Tuning a minibinder against a DinB family protein

The target is a DinB family protein from Flavobacteriaceae, possibly a single domain of the full protein. Its binding site combines a leucine-rich helical surface, bordered by charged residues, with a tyrosine on a strand and several loops. The binder is a helical miniprotein of 94 residues. All structures and outcomes here are computed, not measured.

Target sequence: MENLFNITSKLHDIYHRVLTETPEEQLFVIPNSHKNNLFWNIAHALVTEQLLIYKLSKLPMRLEDSLIDRYSKGTFPEEEVSAETVKKIADALLLAPDWIKGDYEKGIFKEFNSYTTSAKVTLNCVEDAIAFNHFHLGLHYGTILGIKKIISTGG

Starting binder sequence: SRLAEVRRLYEQFELASVEFLLGDDDDEDPEGAAAAIVFAGIVAEMSSDEDDAAEARRVRAEVRGSGANVRVLPQAFVRLRDAFRREIARLERQ

Co-folded model of the target and the binder:
């Protein structure tokens, strides 16, 4: 378990660095080949992590409903993202690995709704969801790197 | 009890909602649309508030008219979630 938590923490550090170190004008660019931007991918990955780990465990998610609803599957990037929203995502990126590890060590992950992903992997417990979340974070980080390459080439 | 029954329906709805939210990012989601239609019907029949029942009927009509377009579905699930939560809150106050 310790390595699973450490990998989550390191991926969040990478995401947080992208969010805080990328020039603001680049965060919200939607490339012609894409339907979303860097910020949406960061927020979406964080929202999906909450669904995988907390919602499937029949627990309240630690992000507020407005963030879940805004960055869930099927949403568009909004035309303007407030500094408050950016700060909420940045803060949650740093805190969420500790939420997950702390909640796990306290034993609050007791129930789990088994779920078969589109990759045909069945998640039967929170440990499975934590591991699958590493794949999902990697997938969206790949998208983030792709968008960054397009912006740097176009610019 | 009525509260227990509505809570059971809400739990089933939440599972269907999470299956939609975690599914593939395709332009159409016929399974998500079918789930939204079923739960819109449930909310329309069970809601004690006519505004919530009417809203659920509008959700059902909009999802049916969309041809399973994935873009309609996040808002449909949010509207149904909020109606479930309002009904539970009303029953808890009784």
């Amino acid at each position: 378990m310790e390595n699973l938590f450490n990998i989550t923490s390191k991926l969040h550090d990478i995401y947080h660095r992208v969010l805080t170190e990328t020039p603001e004008e680049q965060l919200f660019v939607i490339p012609n080949s894409h339907k979303n931007n860097l910020f949406w991918n960061i927020a979406h990955a964080l929202v999906t992590e909450q669904l995988l780990i907390y919602k499937l465990s029949k627990l309240p998610m630690r992000l507020e409903d407005s963030l879940i609803d805004r960055y869930s599957k099927g949403t568009f990037p909004e035309e303007e993202v407030s500094a408050e929203t950016v700060k909420k995502i940045a803060d949650a990126l740093l805190l969420a690995p500790d939420w997950i590890k702390g909640d796990y060590e306290k034993g609050i992950f007791k129930e789990f709704n088994s779920y078969t992903t589109s990759a045909k992997v069945t998640l039967n417990c929170v440990e499975d969801a934590i591991a699958f979340n590493h794949f999902h974070l990697g997938l969206h980080y790949g998208t983030i790197l792709g968008i960054k390459k397009i912006i740097s080439t176009g610019g | 009890s009525r509260l227990a029954e509505v809570r059971r329906l809400y739990e089933q709805f939440e599972l269907a909602s999470v299956e939609f939210l975690l599914g593939d990012d395709d332009d159409e989601d016929p399974e998500g649309a079918a789930a939204a239609i079923v739960f819109a019907g449930i909310v329309a029949e069970m809601s004690s508030d006519e505004d919530d029942a009417a809203e659920a009927r509008r959700v059902r009509a909009e999802v049916r008219g969309s041809g399973a377009n994935v873009r309609v579905l996040p808002q449909a699930f949010v509207r149904l979630r909020d109606a479930f939560r309002r009904e539970i809150a009303r029953l808890e106050r009784q």

At the start, V18, L21 and L22 on the binder's helix 1 cover the patch formed by target L51, L52 and L56. The acidic loop that follows reaches target K35 and K73, while arginines on helix 4 pair with target D65 and D69. Each trial makes one or more substitutions in the reference, meaning the best binder so far, and is judged against it.

Does R81A weaken binding? Yes, the predicted loss is large. In the reference, R81 on helix 4 forms a salt bridge with target D69. Alanine has neither the charge nor the reach to do so, and the variant cannot be placed on the target with confidence. The bridge probably helps anchor this helix.

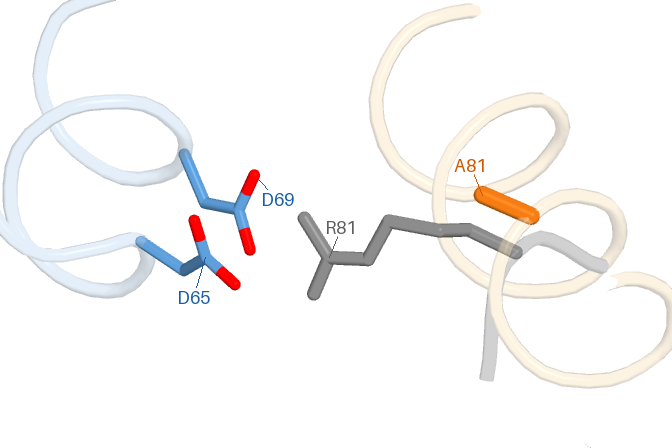
Binder substitution R81A near target D65 and D69, with the old side chain in gray, the new one in orange and target residues in blue. Each close-up shows one of several predicted models, with close polar atoms joined by dashes; the text counts only contacts that most of the models share.

Is F20E harmful or helpful? Very harmful, according to the prediction. F20 on helix 1 lies against target K73 and shares a backbone hydrogen bond with it. Glutamate might seem a natural partner for lysine, yet no reliable binding mode emerges. Much of a lysine side chain is hydrocarbon, which an aromatic ring may cover better.

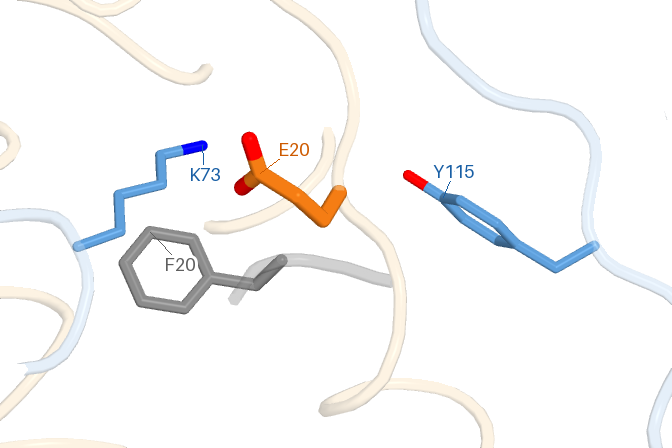
F20E beside target K73 and Y115, with the variant laid onto the earlier design's pose.

Would swapping the reference for a variant with F20V and R85T improve our hit? No, it is a major predicted setback. Valine offers less surface than the ring that rests on target K73, and threonine cannot replace the salt bridge from R85, on helix 4, to target D65. The binder's placement becomes uncertain, and either change could be responsible.

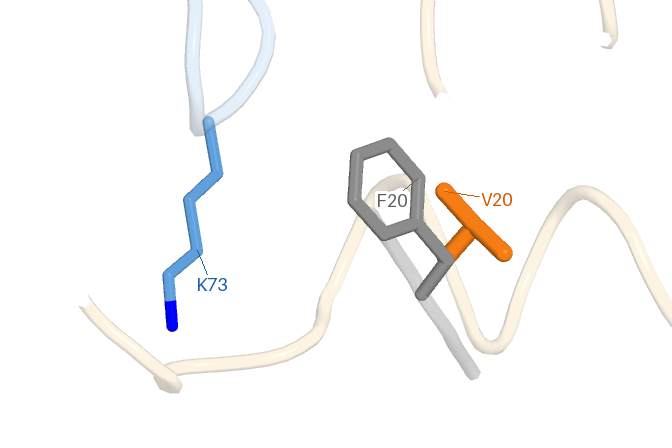
F20V beside target K73.

Would G23N strengthen the binder's grip? No, the modelled grip weakens. G23 sits in the loop after helix 1 and only grazes target K73 and Y115, and the asparagine variant has no dependable pose. The contacts explain little, though the turn may need glycine's small size or backbone freedom. The starting design remains the reference.

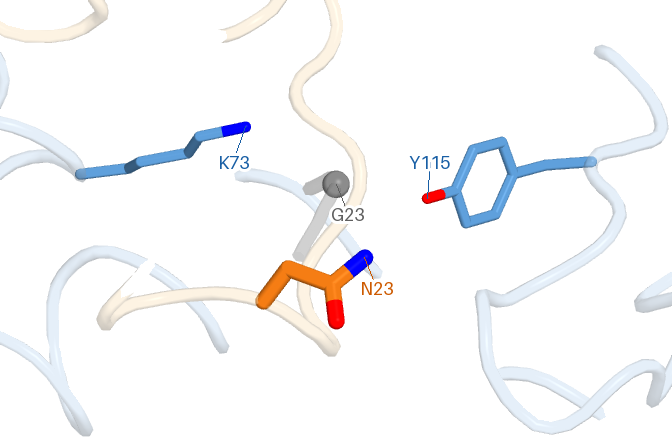
G23N near target K73 and Y115, with the variant superimposed on the earlier design's pose.

Is the combination of V18L and E19R affinity-enhancing, affinity-reducing or neutral? Affinity-enhancing, by the calculation. On helix 1, L18 meets target L51, K55 and L56 just as valine does, while R19 largely gives up glutamate's contact with target Y115. Binder P74 also gains a contact with target T75. The larger leucine may fill the hydrophobic patch better, but neither substitution is tested alone. Both are carried forward.

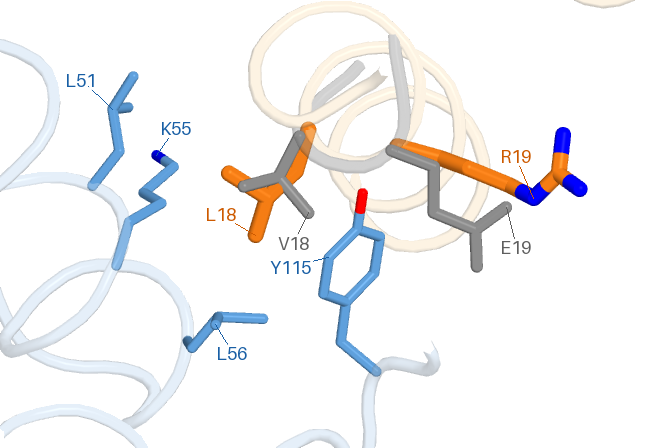
V18L and E19R with target L51, K55, L56 and Y115.

Does D27E weaken binding? No, predicted binding looks about the same. Either acid at this loop position forms a salt bridge with target K35, which suggests that the pairing tolerates a little extra length. The reference keeps D27.

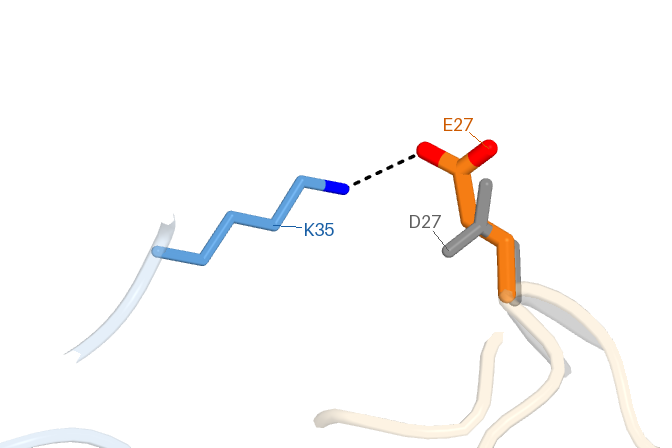
D27E beside target K35.

Is Q12E harmful or helpful? Neither, as far as the prediction shows. Position 12 is on helix 1, but neither glutamine nor glutamate there makes a lasting contact with the target, so the new charge presumably has little to act on. Q12 stays.

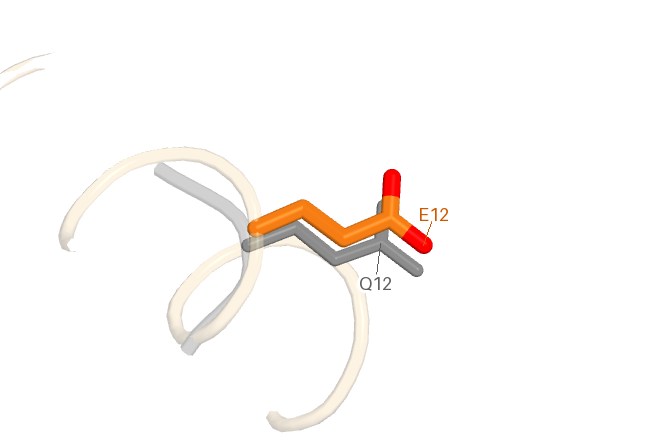
Q12E, with no target residue close enough to be drawn.

Would a variant with L21I, D27N and R71K improve on the reference? No, it is predicted to fare far worse. In the reference, L21 touches target L51, D27 pairs with target K35, and R71 on helix 4 leans on target F76. The substitutions look conservative, but they move a branch point, remove a charge and replace a flat guanidinium group with an amine. Together they leave no trustworthy pose, and their effects cannot be separated.

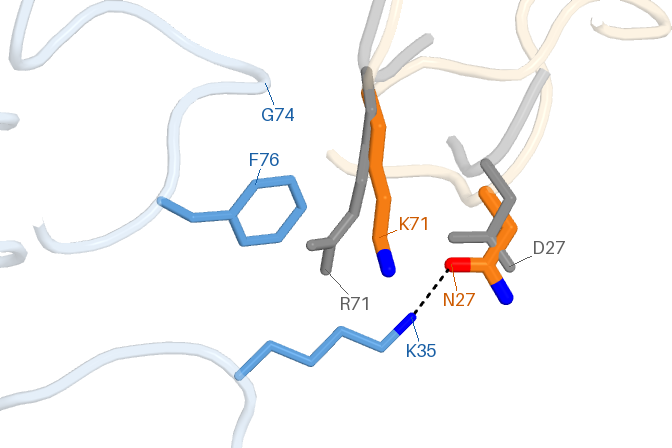
R71K and D27N with target K35, G74 and F76.

Would F20D tighten the hold on the target? No, the computed hold is weaker. Aspartate keeps the backbone hydrogen bond with target K73 and adds packing and a hydrogen bond with target S118, but it no longer packs against the lysine. The binder also shifts. Its E11 gains a bridge to target K58 and its L18 trades target K55 for Y115, while its L21 and L22 lose target L51 and L52, respectively. The new contacts apparently do not repay the lost packing.

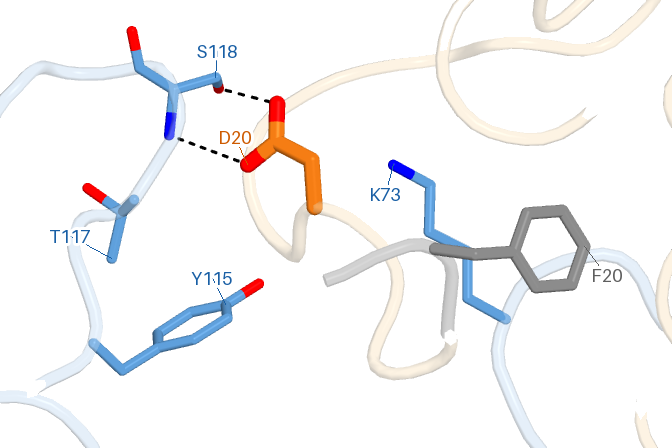
F20D with target K73, Y115, T117 and S118, the old binder being laid onto the new pose.

Does L18P enhance affinity, reduce it or leave it alone? It reduces predicted affinity. Proline still touches target K55 and L56 but misses L51, and binder F20 loses its contacts with target K73. Binder E14 and L15 find new backbone hydrogen bonds to the target, seemingly without making up the difference. Proline lacks the amide hydrogen that a helix relies on, so it may distort helix 1.

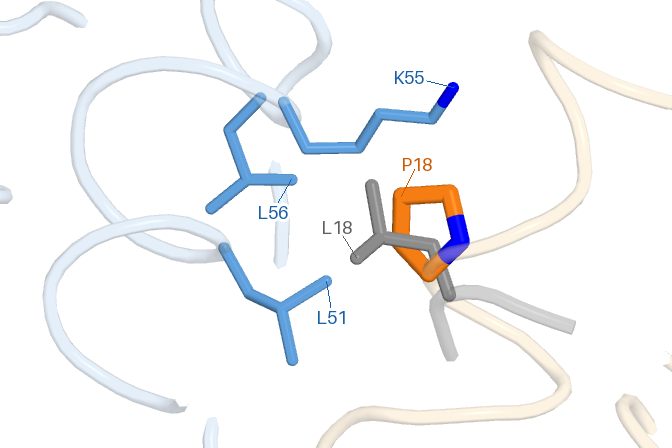
L18P against target L51, K55 and L56.

Do L15Q, L21Q and G65A together weaken binding? No, they are predicted to strengthen it. Q21 preserves the contact with target L51 and adds a hydrogen bond to target S72. Q15, also on helix 1, only brushes target N113, where leucine packs, and position 65 on helix 3 has no consistent target contact before or after. The new hydrogen bond is a plausible cause, although this trial does not isolate it. All three substitutions enter the reference.

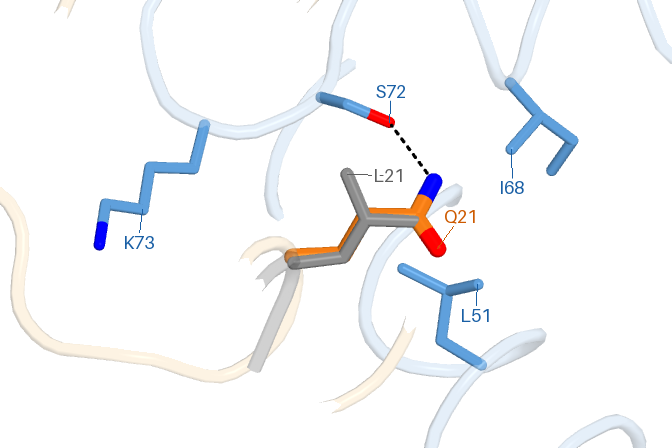
L21Q among target L51, I68, S72 and K73.

Is pairing D29H with R81K harmful or helpful? Severely harmful, in the model. The reference has salt bridges from loop residue D29 to target K73 and from R81 to target D69, whereas the variant finds no convincing position on the target. Histidine removes the negative charge, and lysine, though still positive, has less reach than arginine. Either change, or both, could account for the loss.

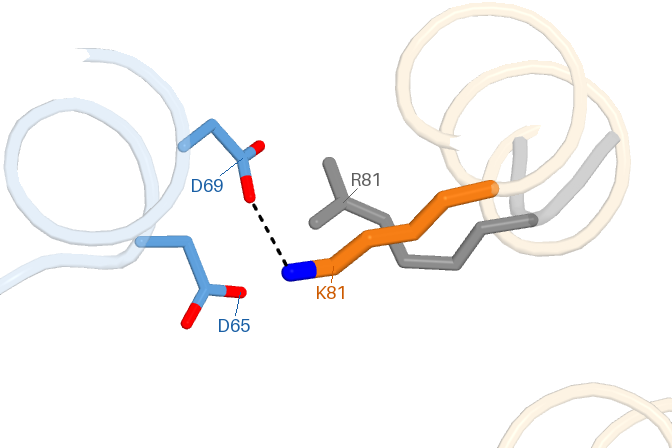
R81K near target D65 and D69.

Would adopting R19W, L22V and P74S improve our hit? No, the prediction is a setback. W19 settles against target Y115, but V22 loses leucine's contact with target L56 and its backbone hydrogen bond to Y115. On helix 4, S74 hydrogen bonds to the backbone of target K73 and keeps target G74 but not T75, while binder V78 leaves target D69. Binder D25 gains hydrogen bonds to target H44, H136 and H140. Poorer packing may outweigh these gains, but no single substitution can be blamed.

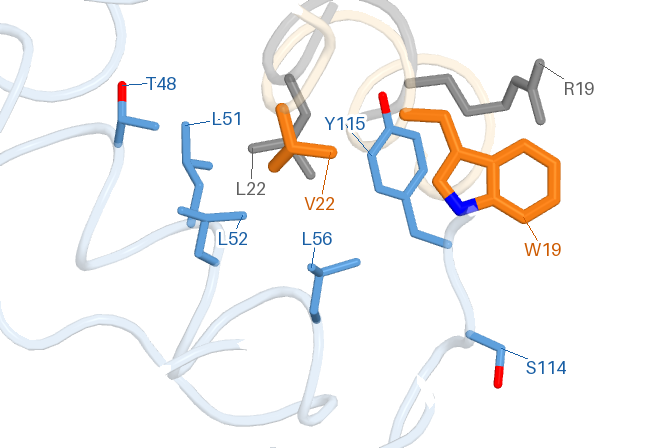
L22V and R19W with target T48, L51, L52, L56, S114 and Y115.

Would F20W with D29N strengthen the grip? No, the predicted grip is far weaker. Tryptophan hardly meets target K73, and neutral asparagine loses the salt bridge to that same lysine. Binder L18 also loses target L51, binder Q21 loses its hydrogen bond to target S72, and binder R71 comes near the like charge of target K35. Releasing K73 may unsettle the wider interface.

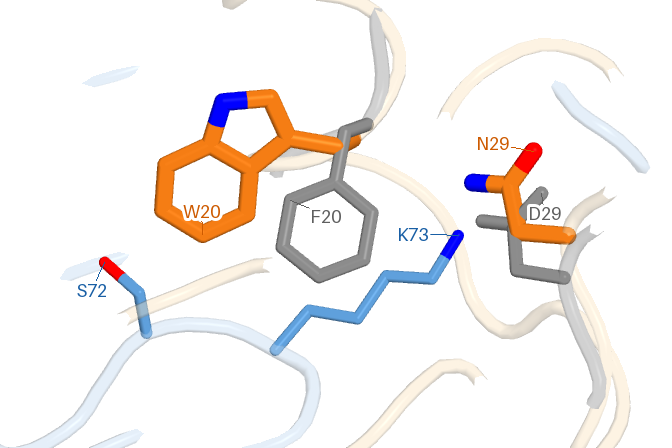
F20W and D29N near target S72 and K73.

Should P74A be classed as affinity-enhancing, affinity-reducing or neutral? Affinity-enhancing, as modelled. Proline touches target G74 and T75, whereas alanine touches only G74, so the contacts do not explain the gain. Alanine may simply suit the backbone of helix 4 better. The substitution is carried forward.

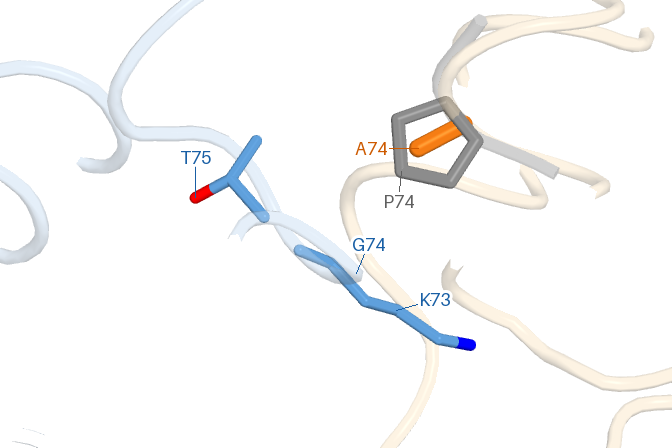
P74A beside target K73, G74 and T75.

Does S17R weaken binding? No, it strengthens predicted binding. Serine at this helix 1 position has no stable contact with the target, but arginine is long enough to form a salt bridge with target D69. Since binder R81 also pairs with that aspartate, the gain probably comes from holding it from both helix 1 and helix 4. R17 joins the reference.

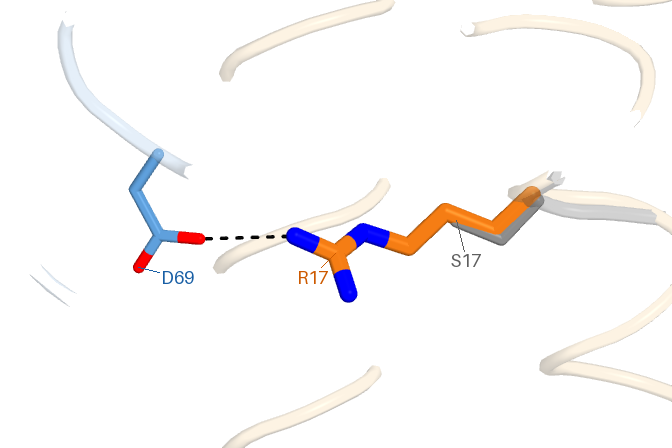
S17R beside target D69.

Is F20S with R81E harmful or helpful? Harmful, by a wide predicted margin. Serine scarcely reaches target K73, losing the packing and backbone hydrogen bond seen with phenylalanine. Glutamate gives up the bridge to target D69, whose charge it now shares. Binder D24 gains packing against target S118, apparently to little avail, and neither substitution is kept.

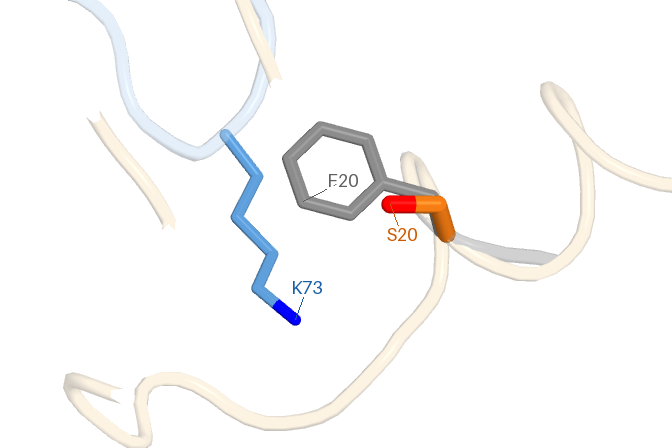
F20S beside target K73.

The best design overall is the reference reached with S17R, which carries L15Q, S17R, V18L, E19R, L21Q, G65A and P74A. It is predicted to be far better than the start, and its interface is modelled with confidence.

Final binder sequence: SRLAEVRRLYEQFEQARLRFQLGDDDDEDPEGAAAAIVFAGIVAEMSSDEDDAAEARRVRAEVRASGANVRVLAQAFVRLRDAFRREIARLERQ

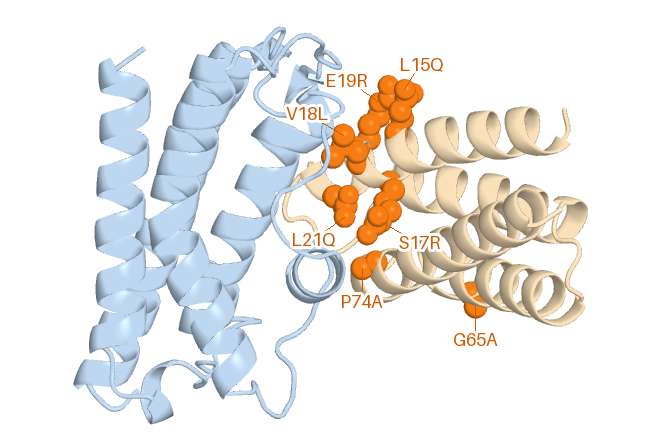
The whole final complex, with the target in pale blue, the binder in pale orange and the side chains that differ from the start as orange spheres.

The predictions favor a binder whose helix 1 covers the target's L51, L52 and L56 patch, with leucines at 18 and 22 and the latter also meeting target Y115. At the edge of the patch, glutamine at 21 combines packing with a hydrogen bond to target S72. These choices rest mostly on combined substitutions. The case for phenylalanine at 20, against target K73, is more direct: either acid fares worse on its own, and valine, tryptophan and serine each appear in much poorer variants.

Around this core, the predictions favor complementary charges. Arginines at binder positions 17 and 81, facing target D69, have the clearest support. The best design also keeps E14 for target K55, R85 for target D65, D29 for target K73 and an acid at 27, where either length serves, for target K35. Glycine is preferred to asparagine at binder position 23, and alanine to proline at 74. The changes to avoid are proline at 18, removing or reversing the paired charges, and giving up hydrophobic packing in exchange for extra hydrogen bonds.